# Reading a nanobody interface on PqqD

The starting design is a 122-residue nanobody that lays its CDR3 along an exposed strand of coenzyme PQQ synthesis protein D (PqqD) from an unclassified Paenibacillus. All structures are predicted, and the binding outcomes are computed from them rather than measured.

Target: MEKRYHRHADTEIWETEGDFLIVHTLHQSITKLNEVGGYIWSLLDAPKTLEELVMELTKEYEITMDQGLNDVNVFLHDLSQYGLITTCTESLEVANN

Starting design: QVQLQESGGGLVQAGGSLRLSCAASGRTGDFDSVGWFRQAPGKEREFVAAVKWYGESSYNADSVKGRFTISRDNAKNTVSLQMNSLKPEDTAVYYCAARIVGEVFGMEVTYWGQGTQVTVSS

In silico complex, binder last:
């Protein structure tokens, strides 16, 4: 089973000079991210796996696949803990919902 | 998730004192610092005071140095602001804010309370 990550529906993003602000409309929180974090956040407008995110990141920035996997995994963990993203797990055998 | 609830606001005469309290609940172990901001009508929200959640450091805005003292009680998950020698210029809604610093991509999370009104009459 493979986890996919998607930004929470109750979030809005604002861009300022090189910084990104994620507002959680229900949790009374504002999250600041740098340019790279903002780029990853933009990819989460649709469900993505960790590997998909890192592949896109390596195309845009000078990082190794291994470094990207580690850093993005830490990032996704933090985002989930602060209620900014949701996760879903897809099975190879799809159940009808 | 983190929730912050302020209390202790009210009406006081100039020269008087108030003590604000902020009760934090949820994932408080990740806090880097907790503090107070204030916003008067028609003005931008401004920093008042903050204390590191772990360690000994505290900080005050110049406008309140010597008059306001911030303190914390990690066992009770509270931060307090003792406000002495209050002036009409201190009239504002006071907000508690808790800051968490992430490990990558410049991440900083700030949680805000709903605010408590402080009114200082002449």
């Amino acid at each position: 089973m493979e986890k996919r990550y998607h930004r929470h529906a109750d979030t809005e993003i604002w861009e300022t000079e090189g910084d990104f602000l994620i507002v959680h409309t229900l949790h009374q929180s504002i999250t600041k991210l740098n340019e790279v974090g903002g780029y990853i956040w933009s990819l989460l407008d649709a469900p993505k796996t960790l590997e998909e995110l890192v592949m896109e990141l390596t195309k845009e920035y000078e990082i190794t696949m291994d470094q990207g996997l580690n850093d993005v995994n830490v990032f996704l963990h933090d985002l989930s803990q602060y209620g900014l993203i949701t996760t879903c797990t897809e099975s190879l055998e799809v159940a009808n919902n | 998730q983190v929730q912050l609830q302020e209390s202790g606001g009210g009406l006081v005469q100039a020269g008087g004192s108030l003590r604000l309290s902020c009760a934090a609940s949820g994932r408080t172990g990740d806090f880097d610092s907790v503090g107070w901001f204030r916003q008067a009508p028609g003005k931008e929200r401004e920093f008042v005071a903050a204390v590191k959640w772990y360690g000994e450091s505290s900080y005050n805005a110049d406008s309140v140095k010597g008059r306001f003292t911030i303190s914390r009680d990690n066992a009770k998950n509270t931060v307090s602001l003792q406000m002495n020698s209050l002036k009409p210029e201190d009239t504002a809604v006071y907000y508690c804010a808790a800051r968490i610093v992430g490990e990558v991509f410049g991440m900083e999370v700030t949680y805000w309370g709903q605010g408590t009104q402080v009114t200082v009459s002449s």

Numbering is sequential along each chain, with no antibody scheme. Binder residues E108, T110 and W112 form backbone hydrogen bonds with target K32, I30 and Q28. Nearby, binder F105 and M107 rest against the target's helices. Outside CDR3, binder Q1 and R27 hydrogen-bond to target H27 and Q81.

## The CDR3 tip and adjoining strand

The first mutant changes G to D at position 106 and Y to F at position 111. Binder G106 only grazes target K32, L33 and N34, while Y111 rests on target S29. The predicted verdict is neutral for binding. D106 now contacts target N34, and F111 touches S29 and Y82, so the tyrosine hydroxyl looks dispensable.

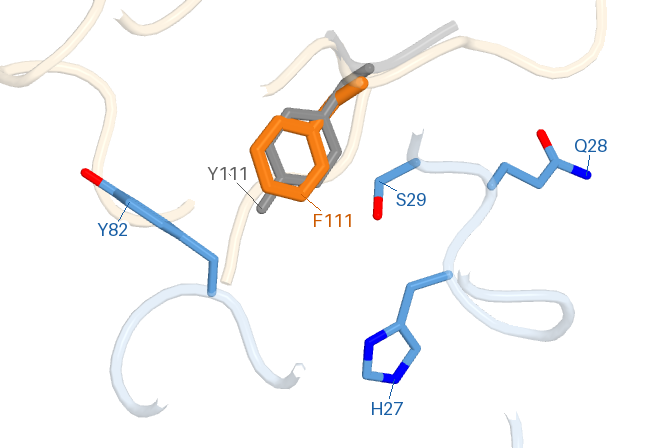
Y to F at position 111 near target H27, Q28, S29 and Y82, with the old side chain gray, the new one orange and target residues blue. Dashes in these pictures mark polar contacts in a single prediction; the text counts only contacts that most of the models share.

Next come I to F at position 100 and F to V at position 105. Binder I100 leans on target Y82. F105 lies against target V36, G37, I40, D71, V72 and F75, with a backbone bond to N34. This mutant is predicted to fall far short of the starting design, and no reliable binding arrangement emerges. Valine may underfill the ring's pocket, though the bulkier F100 could also matter.

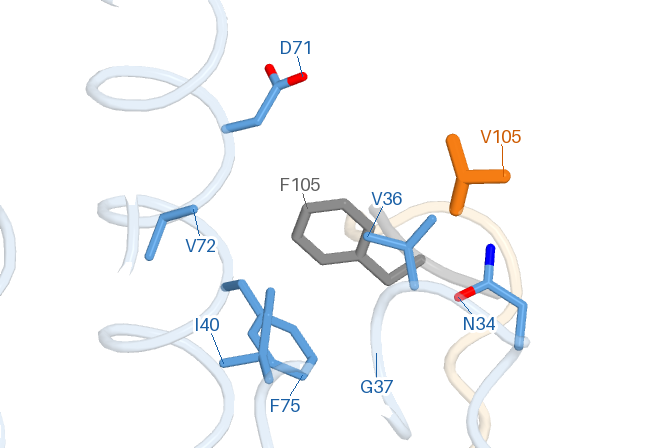
F to V at position 105, with target N34, V36, G37, I40, D71, V72 and F75.

Take E to A at position 103 and Y to H at position 111, whose original side chains touch target V74 and S29 respectively. The modelled association seems to hold. A103 hardly reaches the target, and H111 keeps the S29 contact. The glutamate probably contributes little, and another flat ring appears acceptable at 111.

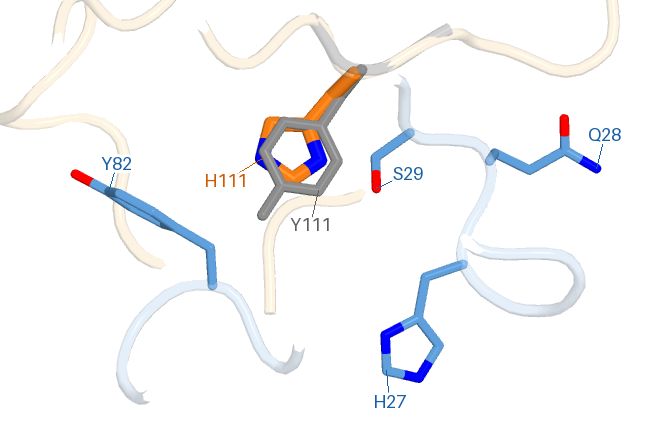
Y to H at position 111, beside target H27, Q28, S29 and Y82.

Now try F to W at position 105, in the helical pocket, and T to M at position 110, whose backbone pairs with target I30. The pair is predicted to destabilize binding. W105 keeps the old contacts and reaches target L57, and M110 stays paired, but binder V104 loses target D71 and M107 loses T31. The larger ring may displace its neighbours, or methionine may suit the strand less well.

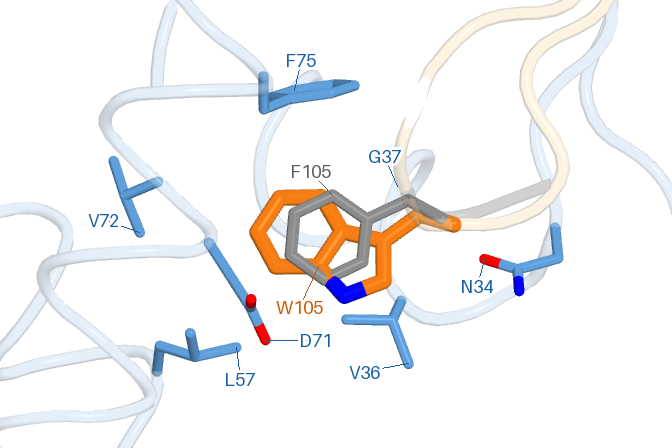
F to W at position 105, among target N34, V36, G37, L57, D71, V72 and F75.

Another mutant combines E to S at position 103, which contacts target V74, with T to I at position 110, opposite target I30. It is predicted to underperform the starting design. S103 only skims the helix, and I110 retains the backbone bond. Since alanine was tolerated at 103, suspicion falls on losing the threonine, although the contacts show no clear cause.

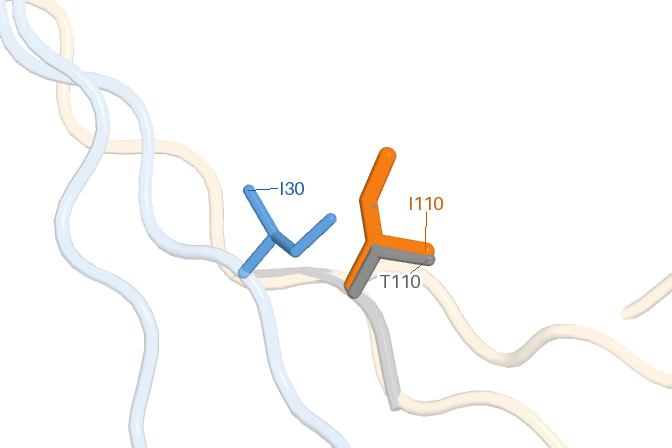
T to I at position 110, opposite target I30.

## The groove between strand and helix

Consider G to V at position 106 with M to R at position 107. Binder G106 makes little contact, whereas M107 lies across target T31, L33, F75, D78, L79 and Y82. The modelled association improves, making this the best design so far, and both substitutions carry forward.

The loop rearranges. V106 takes over part of methionine's hydrophobic patch, touching target L33, F75 and Y82. R107 lies along target K32 and N34, with a backbone bond to K32 and a salt bridge to D19. The likely benefit is covering the groove while adding polar contacts next door. The shift also brings binder E103 against the similarly charged target D78.

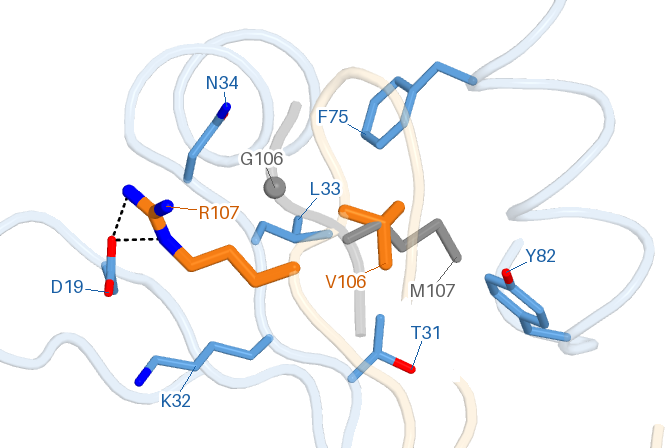
G to V at position 106 and M to R at position 107, with target D19, T31, K32, L33, N34, F75 and Y82.

On that background come V to Y at position 106, in the L33, F75 and Y82 groove, and Y to W at position 111, over target S29. The prediction is strongly destabilizing for binding. Yet Y106 adds hydrogen bonds to target D78 and Y82, and W111 also reaches H27 and Y82. Binder E103, meanwhile, leaves the helix. Either ring may be too bulky, and extra contacts do not guarantee a better fit.

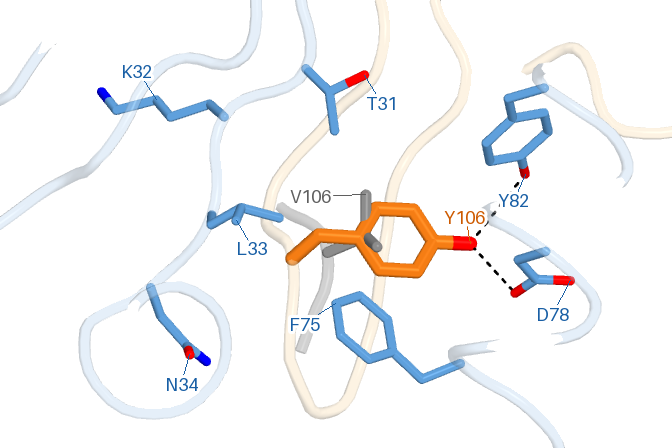
V to Y at position 106, with target T31, K32, L33, N34, F75, D78 and Y82.

The next substitutions are F to Y at position 105, in the pocket, and R to M at position 107, the partner of target D19. This mutant is predicted to match the best design so far, which stays unchanged. Y105 reproduces phenylalanine's contacts. M107 loses the salt bridge but keeps the K32 backbone bond and lies along target K32, L33 and N34. The charge at 107 may therefore be optional, unless the tyrosine compensates.

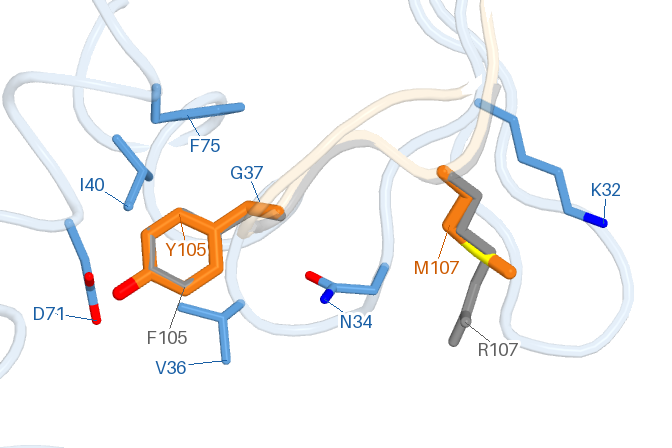
F to Y at position 105 and R to M at position 107, with target K32, N34, V36, G37, I40, D71 and F75.

## The helix face

Here the changes are V to F at position 104, which sits on target D71 and V74, and Y to R at position 111, on target S29. The modelled association deteriorates. F104 keeps both contacts and gains a backbone hydrogen bond to target N34, but R111 scarcely touches the target, and binder Q1 loses its hydrogen bond to H27. Losing the ring at 111 is a plausible cause.

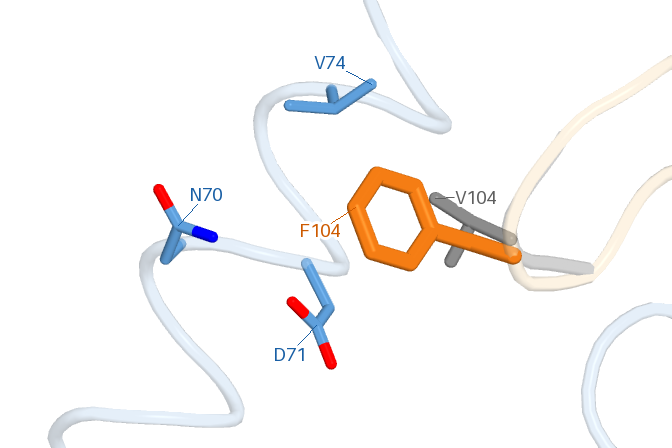
V to F at position 104, near target N70, D71 and V74.

Next are E to R at position 103 and F to Y at position 105. Binder E103 touches target V74 and the acidic D78, while F105 occupies the pocket. The predicted verdict is stabilizing for binding, and both substitutions join the best design so far. R103 forms a salt bridge with target D78, and Y105 keeps the pocket contacts except V72. Turning repulsion into attraction is the likeliest explanation, although the tyrosine's share is not isolated.

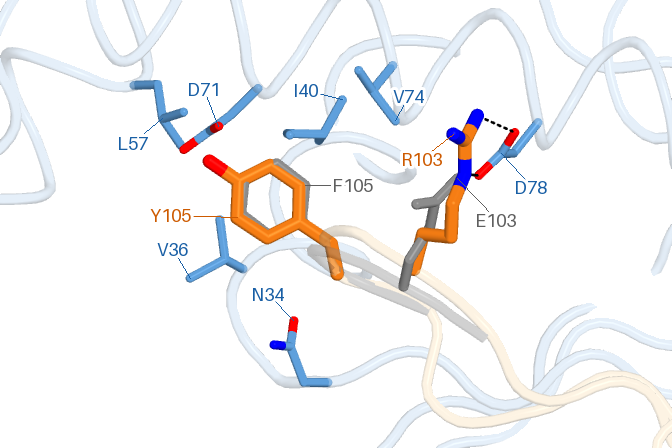
E to R at position 103 and F to Y at position 105, with target N34, V36, I40, L57, D71, V74 and D78.

## The backbone pairing

From there, take I to P at position 100, which just brushes target Y82, and E to D at position 108, backbone-bonded to target K32. The binder is predicted to underperform the best design so far by a wide margin, with no dependable placement on the target. Proline restricts the backbone and aspartate favors strands less than glutamate, so either could disturb the loop's shape.

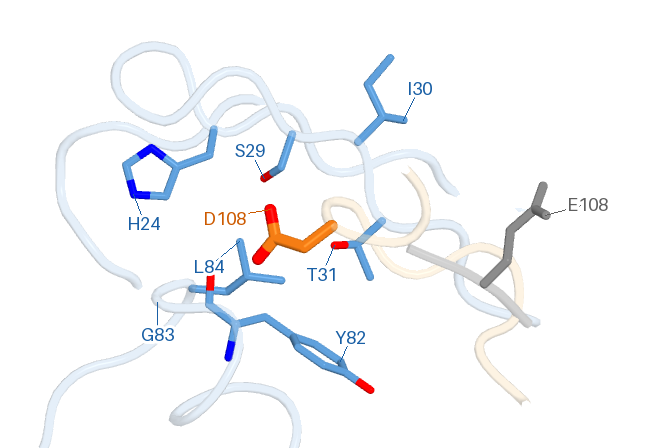
E to D at position 108, overlaid on the earlier design's pose, with target H24, S29, I30, T31, Y82, G83 and L84.

Another mutant has Y to P at position 105, the pocket residue bonded to target N34, and Y to T at position 111, over target S29. The modelled association deteriorates sharply. The binder sits differently, and neither new residue keeps a consistent target contact. Proline has neither an aromatic ring nor a backbone NH, which plausibly undoes the anchor, while T111 removes another ring.

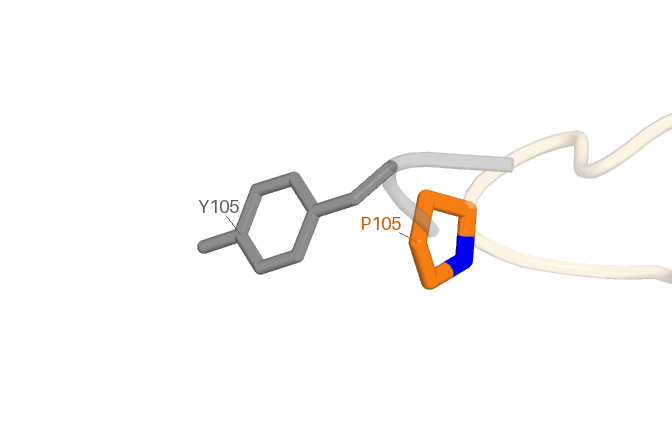
Y to P at position 105, with the old binder overlaid on the new pose and no target residue near enough to draw.

Then come E to Q at position 108 and T to S at position 110, which pair with target K32 and I30. These conservative substitutions are predicted to be strongly destabilizing for binding. Both backbone bonds survive, and binder R107 merely loses its packing against target D19, so the contacts do not explain the size of the drop. Glutamate's charge near K32 or threonine's preference for strands may matter.

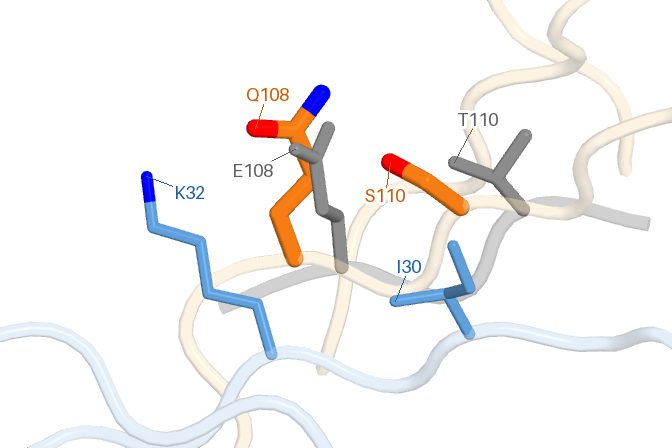
E to Q at position 108 and T to S at position 110, with target I30 and K32.

## Around target D78

This mutant changes R to N at position 103, the salt-bridge partner of target D78, and Y to F at position 105, in the pocket. It is predicted to underperform the best design so far. N103 hardly reaches D78, while F105 keeps the pocket contacts and regains target V72. With the pocket still filled, the missing salt bridge is the likelier cost.

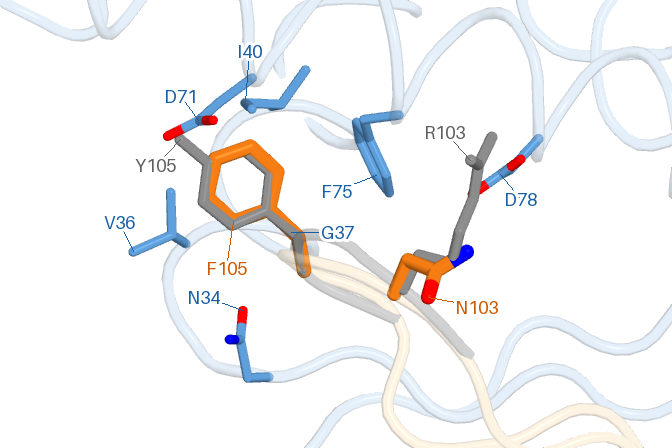
R to N at position 103 and Y to F at position 105, with target N34, V36, G37, I40, D71, F75 and D78.

Now take R to V at position 103 and R to W at position 107, which pair with target D78 and D19 respectively. The modelled association weakens. V103 only grazes D78, while W107 hydrogen-bonds to D19 and keeps the K32 backbone bond. Both salt bridges are gone, but the earlier tolerance of methionine at 107 points more toward 103.

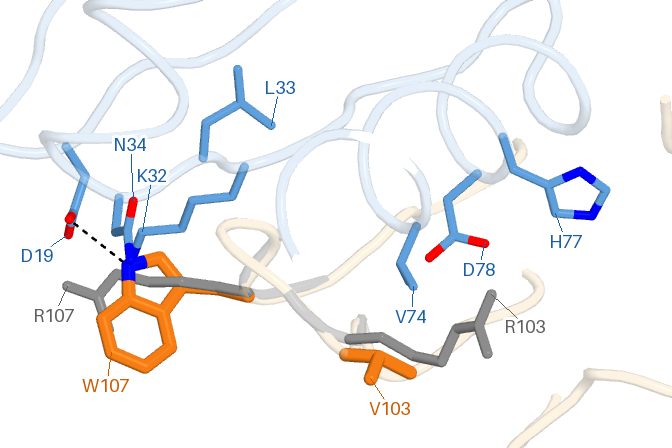
R to V at position 103 and R to W at position 107, with target D19, K32, L33, N34, V74, H77 and D78.

Try R to F at position 103, opposite target D78, with Y to L at position 111, on target S29. The predicted verdict is destabilizing for binding. F103 rests on target D78 and Y82, L111 trades S29 for Y82, and binder V106 loses target L33 and Y82. Nonpolar contact probably replaces the charge pair poorly, and the groove also seems disturbed.

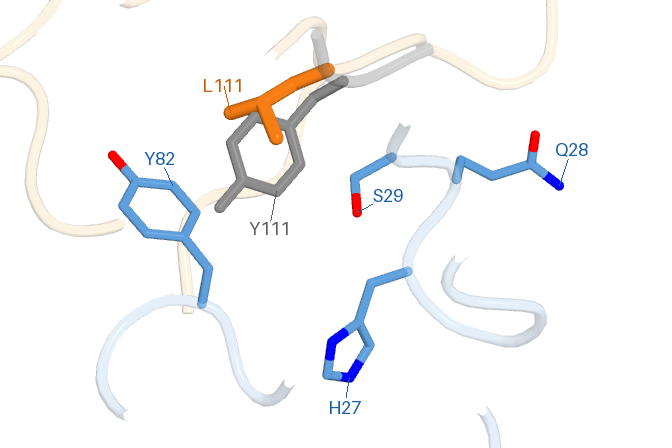
Y to L at position 111, beside target H27, Q28, S29 and Y82.

The same positions also take R to S at position 103 and Y to N at position 111, replacing the partners of target D78 and S29. This binder is predicted to fall well below the best design so far. S103 manages a hydrogen bond to D78, but N111 barely meets target Q28 and S29. Losing the charge and the ring together probably compounds the cost.

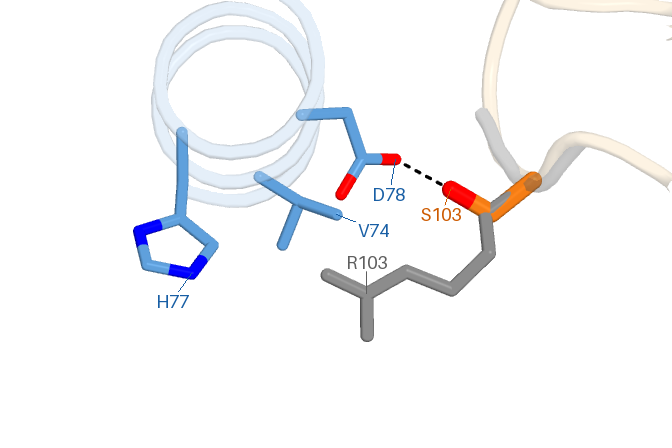
R to S at position 103, near target V74, H77 and D78.

## What the target wants

The best design overall carries E to R at position 103, F to Y at position 105, G to V at position 106 and M to R at position 107. It is predicted to bind far better than the start, with a confidently modelled interface.

Final design: QVQLQESGGGLVQAGGSLRLSCAASGRTGDFDSVGWFRQAPGKEREFVAAVKWYGESSYNADSVKGRFTISRDNAKNTVSLQMNSLKPEDTAVYYCAARIVGRVYVREVTYWGQGTQVTVSS

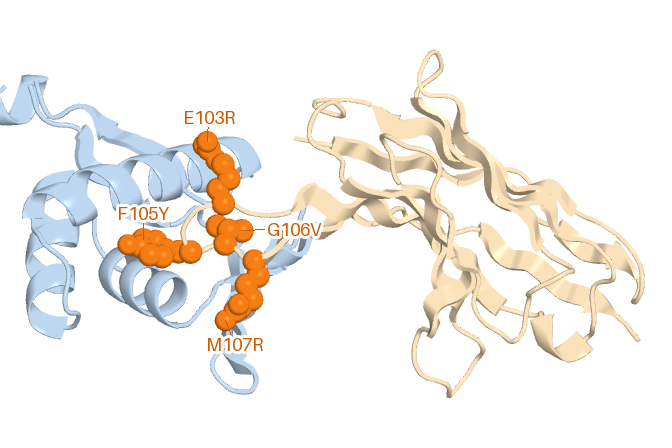
The whole final complex, with the target pale blue, the binder pale orange and side chains that differ from the start as orange spheres.

Because every mutant pairs two substitutions, individual preferences remain inferences. The predictions favor tyrosine or phenylalanine at binder position 105, filling the pocket by target V36, I40 and F75. They favor a compact hydrophobic valine at 106 against target L33, F75 and Y82, and a positive arginine at 103 facing D78. Position 107 suits a long, flexible side chain, with arginine reaching target D19 and methionine also tolerated.

Along the strand, the predictions favor keeping binder E108 and T110, preserving the backbone pairing, and placing a modest aromatic ring at 111 over target S29. They argue against proline in CDR3, non-aromatic residues at 105 or 111, and extra bulk at 104, 105, 106 or 111, even when it adds contacts.